The target is a prolyl 4-hydroxylase from Pseudomonadaceae. The site is a patch of beta strands and neighbouring loops, where hydrophobic side chains lie among threonines, glutamines and arginines. The binder is a helical minibinder of 68 residues.

Target sequence: MPETACALNLPEDWAAIAQALDEHGHAPLPGLLDPEAARLLGERLAQGPRERLETLGMGQGEGVRAGLPHGHWDSLHAPLAAIANRWCQAFGQPEQHATHGQVHCAHLTRLGPEDFMTLHPGEEDPALLPVRLLVLLSDPQDFSGGELVLTEQRPRMQSRPWVVPLARGDGVLLCNQRRPVRNNQGQLYGAQLRHGIGRVRSGVRVGLEVSFQGRHDG

Starting binder sequence: RSDYDILKDLLEEQAKEAYRIVKRKNADSRELPFMFNEVLRFLNGSDDVEDLIDAFELFIIYVEKVAR

Modelled complex:
């Protein structure tokens, strides 16, 4: 079956994406899905098995384990693995992530009024690449609140929050494990972003979080 | 509404949820409501992201300790 309903507008400038990930820990992927494709995908994935975010310790709202079709989504793995392996080399780590892999898992979130996702750091998990993809599947004109909020601890510098604006079908790559960063004195440290979703005040926010396979033999 | 205000609102919601869960098991604690109110006061009064996150994380550690 042709996968036109799941077609991604794949990014072409991976050098710019890699630079943004190195410098900021996140990189925008505007228009990753056409808006109608995002709407249809959100409706399809929402029919999967449900679990409350409260039970998962992830906030308040509804989570759904999503099954994504292979092919287009898996094609993001190779360039992300290349970035991750350059980070491993910068840290002097001997093990590298597989260069050919696939989506590990995906989760849809459905946040109604008063729902939110916790602001927390990602876990170091060698089964996953250190970069995750977030996609907004609902129209931001149909809800209020529900902001994607990022923070990063910076040694000896004041950190600041960063709200990432997203339209329906936009993606953002973010590093949810340690990445190599040098401070003003040239010393290497591992930076880690926290991300969360602010309280939805009205309407419903539908988002998708996608993780990618890391070390096979790990 | 600034990015800081959005962060403060999110951390407040996280603290409220944690407090609700732990208060059910610790209804007679005088320390838990006091610690919760101090976190809220600090979140409302600070513009330093690291201080906001540190205060929240200390509260979560305390909540996890009393939940055992």
């Amino acid at each position: 079956m042709p996968e036109t309903a799941c077609a991604l507008n794949l990014p072409e400038d991976w050098a710019a994406i890699a630079q943004a990930l190195d410098e900021h820990g996140h990189a925008p992927l505007p228009g990753l899905l056409d808006p109608e494709a995002a709407r249809l995908l959100g409706e399809r994935l929402a029919q999967g098995p449900r679990e409350r975010l409260e039970t998962l310790g992830m906030g308040q709202g509804e989570g759904v384990r999503a099954g994504l079709p292979h092919g287009h989504w898996d094609s993001l793995h190779a360039p992300l693995a290349a970035i991750a392996n350059r980070w491993c080399q910068a840290f002097g780590q001997p093990e590298q992530h597989a260069t050919h892999g696939q989506v590990h898992c995906a989760h849809l979130t459905r946040l109604g009024p008063e729902d939110f996702m916790t602001l927390h750091p990602g876990e170091e998990d060698p089964a996953l690449l250190p970069v995750r993809l977030l996609v907004l599947l609902s129209d931001p004109q149909d809800f209020s609140g529900g902001e994607l909020v990022l923070t990063e601890q910076r040694p000896r510098m004041q950190s600041r929050p960063w709200v990432v604006p997203l339209a329906r079908g936009d993606g953002v790559l973010l590093c949810n494990q340690r990445r190599p960063v040098r401070n003003n004195q040239g010393q290497l440290y591992g930076a880690q972003l926290r991300h969360g979703i602010g309280r939805v005040r009205s309407g419903v926010r539908v988002g998708l979080e996608v993780s990618f396979q890391g070390r096979h033999d790990g | 509404r600034s990015d800081y205000d959005i962060l403060k609102d999110l951390l407040e919601e996280q603290a409220k949820e944690a407090y609700r869960i732990v208060k059910r098991k610790n209804a007679d604690s005088r320390e838990l409501p006091f610690m919760f109110n101090e976190v809220l006061r600090f979140l409302n009064g600070s513009d330093d992201v690291e201080d906001l996150i540190d205060a929240f994380e200390l509260f979560i550690i305390y909540v996890e300790k009393v939940a055992r």

All structures here are computed predictions, and every outcome comes from evaluating the modelled interface rather than from measurement.

The starting binder meets the site with its first and third helices. On helix 1, Leu10 rests against target Phe116, Leu119 and the strand from Gly196 to Gly198, Glu13 forms a salt bridge with target Arg199, and Gln14 hydrogen-bonds to the backbone of target Leu119. On helix 3, Val49 and Ile53 lie against target Thr151, and Glu57 pairs with target Arg194.

Round 1 tries Leu11Phe + Gln14Met + Glu57Tyr, and predicted binding is much weaker. The variant cannot be placed reliably on the target. Methionine cannot make the side-chain hydrogen bond that binder Gln14 offers target Leu119, tyrosine lacks the charge that pairs with target Arg194, and phenylalanine adds bulk where Leu11 only grazes the target. Any of these could contribute.

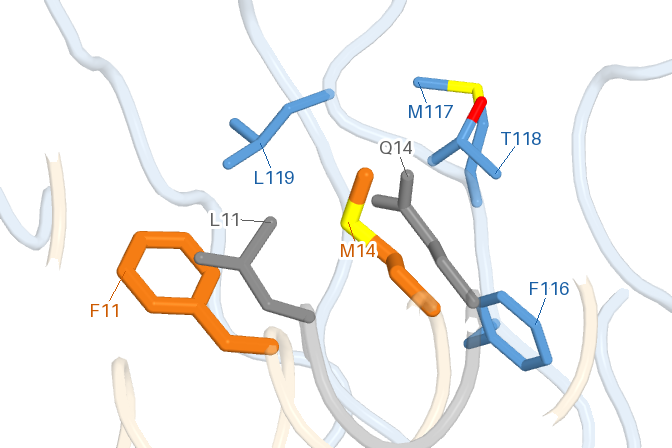
Gln14Met and Leu11Phe beside target Phe116, Thr118 and Leu119, with old side chains gray, new ones orange and target residues blue. In every panel, a dashed line is a polar contact in that particular model; the description keeps to bonds found in a majority of the models.

Round 2, Leu10His, is also predicted to weaken binding sharply. No dependable bound structure emerges, but the hydrophobic patch around target Leu119 plausibly suits leucine better than a polar ring. The starting design remains the current lead.

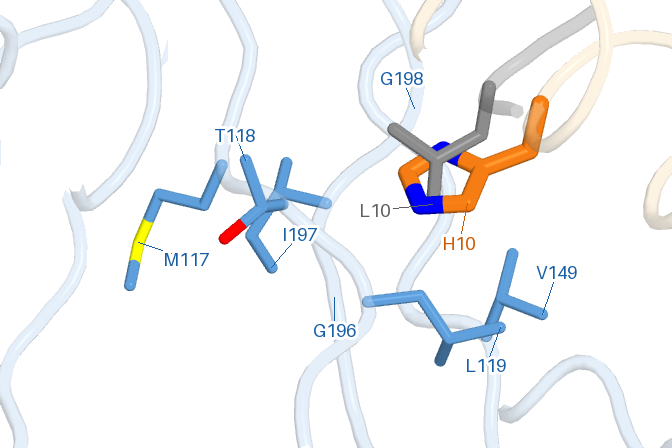
Leu10His among target Leu119, Val149 and Gly196 to Gly198.

In round 3, Leu7Val + Gln14Asn + Leu58Glu is expected to enhance affinity. The smaller Val7 keeps contact with target Pro161 but leaves Thr151. Asn14, a shorter amide, gives up target Phe116 while preserving the hydrogen bond to the Leu119 backbone. Binder position 58 has no consistent contact before or after.

The whole binder shifts: Leu10 reaches target Val149, and Glu50 and Asp51 engage target Gln158, while Asp3 and Tyr4 come away from target Pro161. The benefit may come from this new seating, though no single substitution can be credited. All three are carried forward in the current lead.

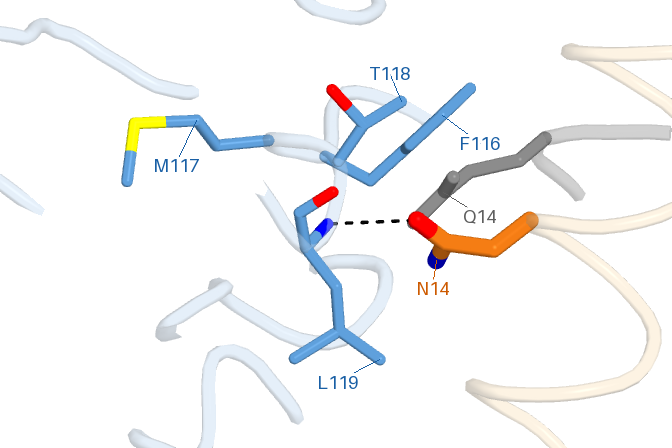
Gln14Asn beside target Phe116, Thr118 and Leu119.

Round 4 makes Glu13Phe, which is predicted to be very harmful. The ring still lies against target Phe116 and Arg199, but the salt bridge to the arginine is gone. Some contacts change elsewhere too, yet the simplest inference is that this helix 1 position needs a negative charge more than a hydrophobic surface.

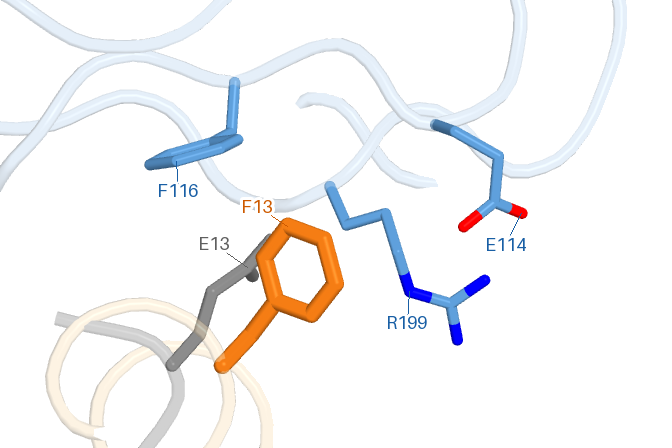
Glu13Phe with target Glu114, Phe116 and Arg199.

Round 5 tests Glu57Tyr alone, and predicted binding is stronger. This helix 3 residue loses its salt bridge to target Arg194 but stays against that arginine and Gln153. It now also touches target Thr151 and hydrogen-bonds to both its backbone and side chain. A broad ring tipped with a hydroxyl seems to more than repay the lost charge, which suggests that the trouble in round 1 involves the other substitutions. Tyr57 joins the current lead.

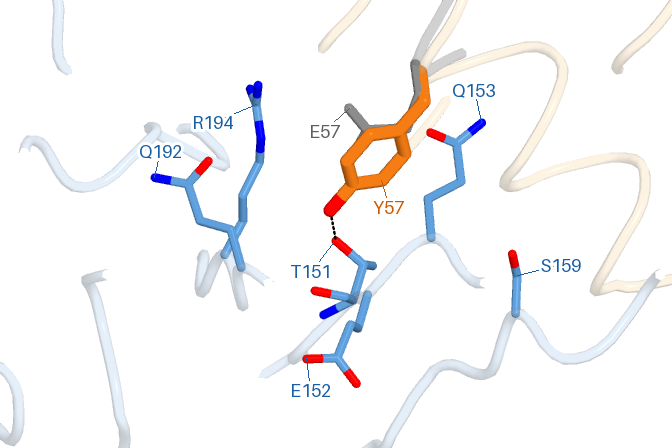
Glu57Tyr with target Thr151, Gln153 and Arg194.

Round 6, Asn14Leu + Tyr57Asp, is expected to reduce affinity greatly, and it leaves the binder's placement uncertain. Leucine has no amide to offer the backbone of target Leu119, and aspartate is probably too short to reach target Thr151 as tyrosine does. Hydrogen bonds on both helices are at stake, so the effects cannot be separated.

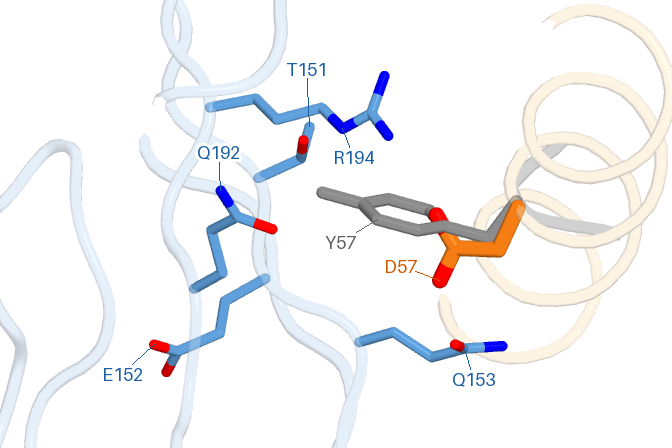
Tyr57Asp, overlaid on the earlier design's pose, near target Thr151, Gln153 and Arg194.

With Glu17Lys + Glu50Tyr in round 7, predicted binding is far weaker. In the current lead, Glu17 touches target Phe116, while Glu50 lies by target Met157 and Gln158 and pairs with Arg160. The variant gives no trustworthy complex. Losing that salt bridge and making the binder more positive beside an arginine-rich site are both possible causes.

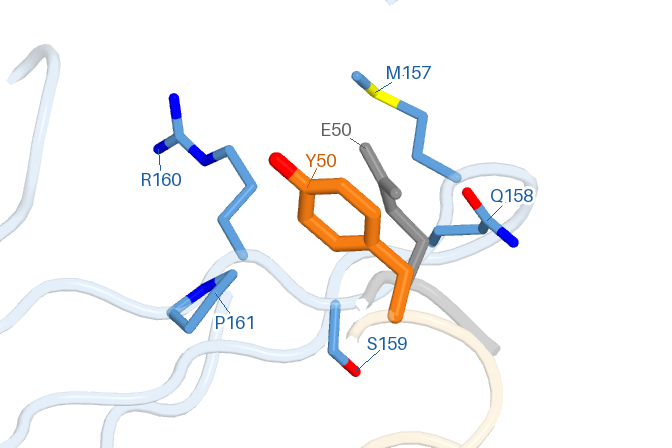
Glu50Tyr beside the target segment from Met157 to Pro161.

Round 8 introduces Leu11Arg + Val49Phe + Ile53Val and is predicted to weaken binding severely. Binder Val49 and Ile53 both sit against target Pro161, where a phenylalanine may not fit, and Arg11 would bring a charge near target Leu119. Without a reliable bound structure, both explanations remain tentative.

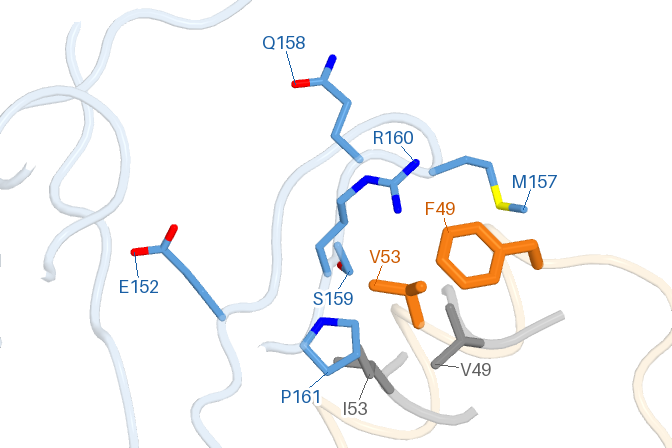
Val49Phe and Ile53Val, overlaid on the earlier design's pose, near target Ser159, Arg160 and Pro161.

Round 9 applies Leu10His to the current lead, and the substitution is again predicted to be very harmful. Histidine keeps leucine's contacts with target Leu119 and Val149, adds Gly196 to Gly198, and hydrogen-bonds to the Met117 backbone. Elsewhere, binder Asp54 loses a hydrogen bond to target Ser159. The cost of burying a polar ring may outweigh the added contacts.

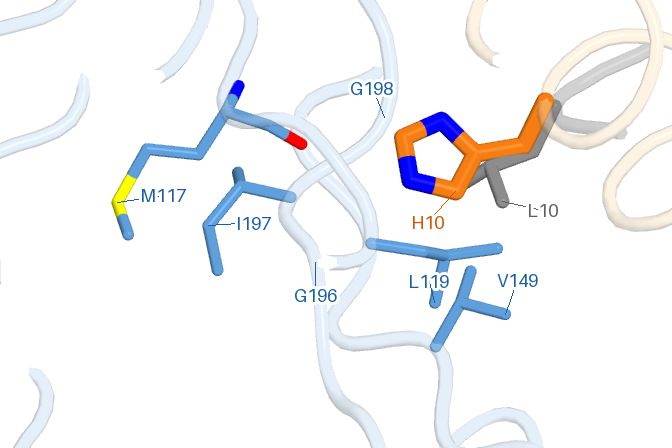
Leu10His with target Met117, Leu119, Val149 and Gly196 to Gly198.

In round 10, Leu10His + Leu11Met + Glu13Asp is expected to reduce affinity, though less than Leu10His alone. His10 covers much the same patch, Met11 makes fuller contact with target Leu119, and Asp13 holds the salt bridge to target Arg199 while touching Phe116. One or both companions appear to offset part of the histidine's cost.

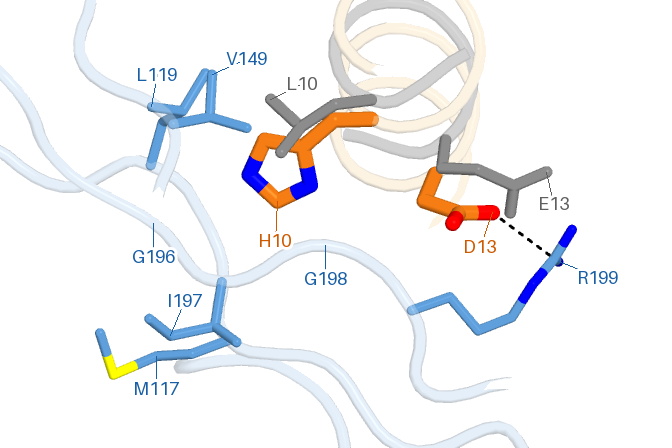
Leu10His and Glu13Asp with target Leu119, Val149 and Arg199.

Round 11, Glu17Asn, is predicted to be harmless but brings no gain, so it is not kept. Asparagine rests on target Phe116 as glutamate does, suggesting that this helix 1 contact does not depend on a negative charge.

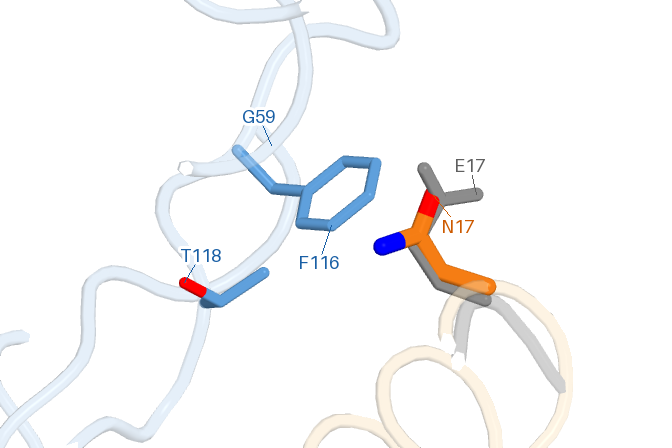
Glu17Asn near target Phe116 and Thr118.

Round 12 combines Asn14Leu + Glu17Ile + Glu64Tyr, and predicted binding is much weaker, with no well-defined docking. The substitutions remove the amide that bonds to target Leu119 and the charge with which binder Glu64 pairs with target Arg194. As in rounds 1 and 6, a nonpolar residue at position 14 accompanies a large loss, although it never appears alone.

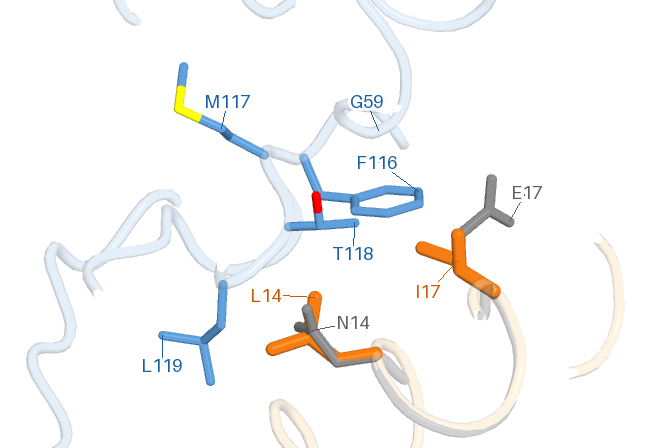
Asn14Leu and Glu17Ile, overlaid on the earlier design's pose, beside target Phe116, Thr118 and Leu119.

Round 13, Val49Ala + Ile53Val, is predicted to strengthen binding. Ala49 now only brushes target Pro161, while Val53 keeps target Ser159 and Pro161 and adds Thr151. Binder Glu50 gains contact with target Pro161, and Tyr57 with target Glu152. Smaller side chains may let helix 3 settle closer, and Val53 now looks an unlikely sole cause of the loss in round 8. Both substitutions enter the current lead.

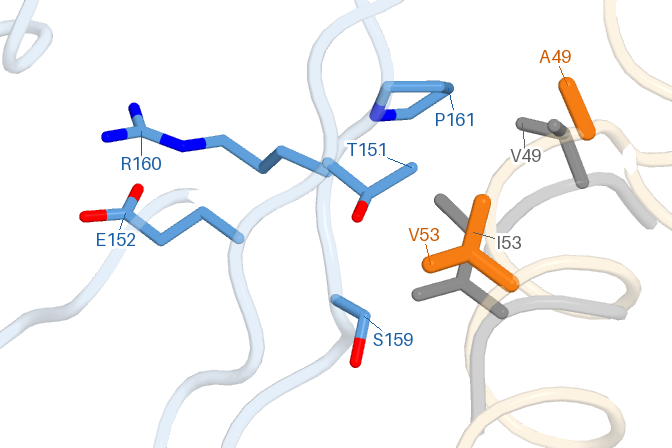
Ile53Val and Val49Ala with target Thr151, Ser159 and Pro161.

In round 14, Phe56Gln + Tyr57Phe is expected to reduce affinity greatly. Gln56 loses the hydrophobic contact that phenylalanine makes with target Leu119. Phe57 stays against target Gln153 and Arg194 but, having no hydroxyl, forfeits the hydrogen bonds to Thr151. The salt bridge from binder Glu64 to target Arg194 also disappears. Either substitution could account for much of the decline.

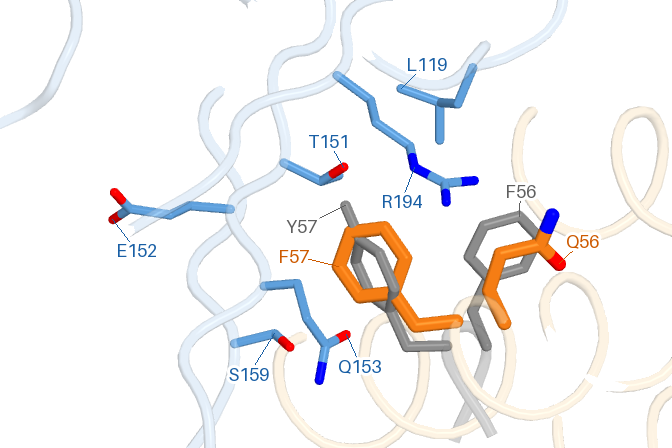
Tyr57Phe and Phe56Gln with target Leu119, Thr151, Gln153 and Arg194.

Round 15 tests Glu13Asp alone, and predicted binding is essentially unchanged. The shorter acid still pairs with target Arg199. Taken with round 4, this suggests that charge matters more than length here. The current lead keeps Glu13.

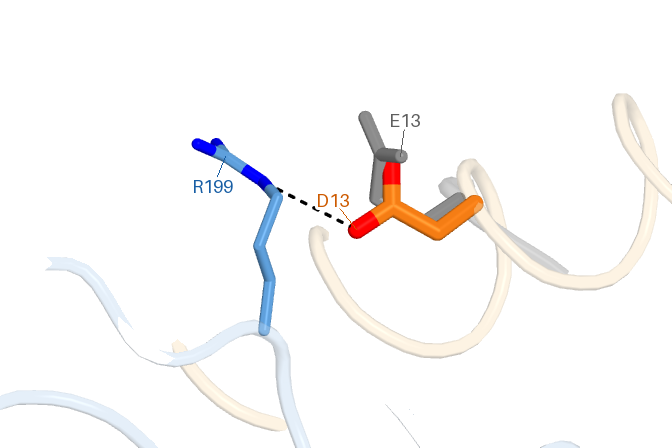
Glu13Asp beside target Arg199.

Round 16, Leu10Phe + Glu13Asp + Tyr57Asn, is predicted to weaken binding. Phe10 extends onto target Gly196 to Gly198, while binder Asn14 loses its packing against target Leu119. Asn57 trades the tyrosine's contacts for a hydrogen bond to target Ser159, and binder Glu64 loses its salt bridge. Since Asp13 is neutral alone, the cost probably lies at position 10, position 57 or both.

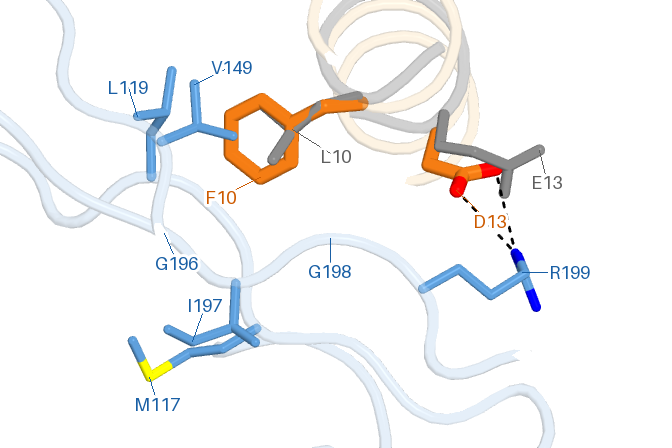
Leu10Phe and Glu13Asp with target Leu119, Val149 and Gly196 to Arg199.

Round 17 tries Glu13Asp + Glu17Asn + Met35His, which leaves expected affinity about the same. Asp13 still pairs with target Arg199, and Asn17 still touches target Phe116. Binder position 35, on helix 2, makes no lasting target contact with either side chain. None of the three is carried forward.

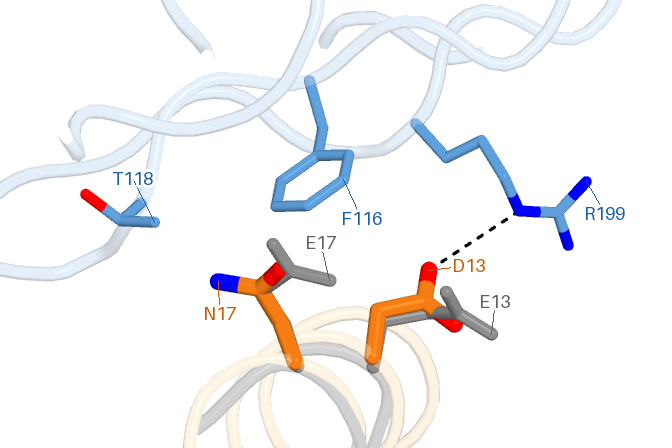
Glu17Asn and Glu13Asp with target Phe116, Thr118 and Arg199.

The best design overall is the one from round 13. It carries Leu7Val + Gln14Asn + Val49Ala + Ile53Val + Glu57Tyr + Leu58Glu, and its predicted binding is far stronger than that of the start, with a confidently modelled interface.

Final binder sequence: RSDYDIVKDLLEENAKEAYRIVKRKNADSRELPFMFNEVLRFLNGSDDAEDLVDAFYEFIIYVEKVAR

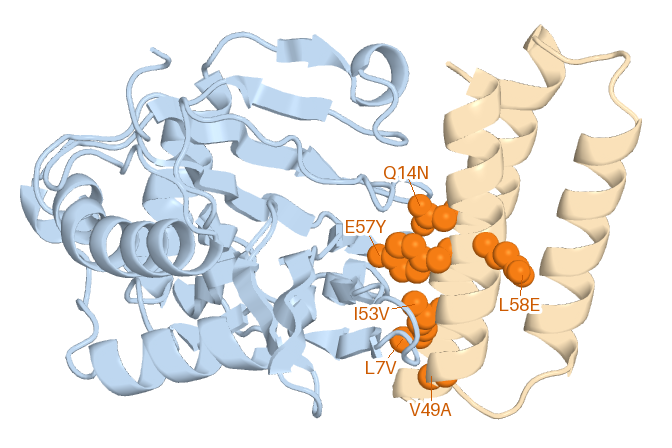
The whole final complex, with the target pale blue, the binder pale orange and side chains that differ from the start as orange spheres.

On helix 1, the predictions favor leucine at position 10 against target Leu119 and Val149, an acid of either length at 13 for target Arg199, and probably an amide at 14 for the target's Leu119 backbone. Position 17 accepts glutamate or asparagine. On helix 3, they favor tyrosine at 57, which hydrogen-bonds to target Thr151 while lying against Gln153 and Arg194, and small nonpolar residues at 49 and 53, taken as a pair, near target Pro161. Binder Phe56, Glu50 and Glu64 also look worth keeping, though that evidence comes only from combined substitutions.

The clearest things to avoid are histidine at binder position 10 and phenylalanine in place of the acid at 13. Less directly, the predictions disfavor a nonpolar residue at 14, a bulky one at 49, and replacing the tyrosine at 57. Extra contacts alone do not ensure stronger predicted binding at this site, where the chemistry of each side chain appears to matter more.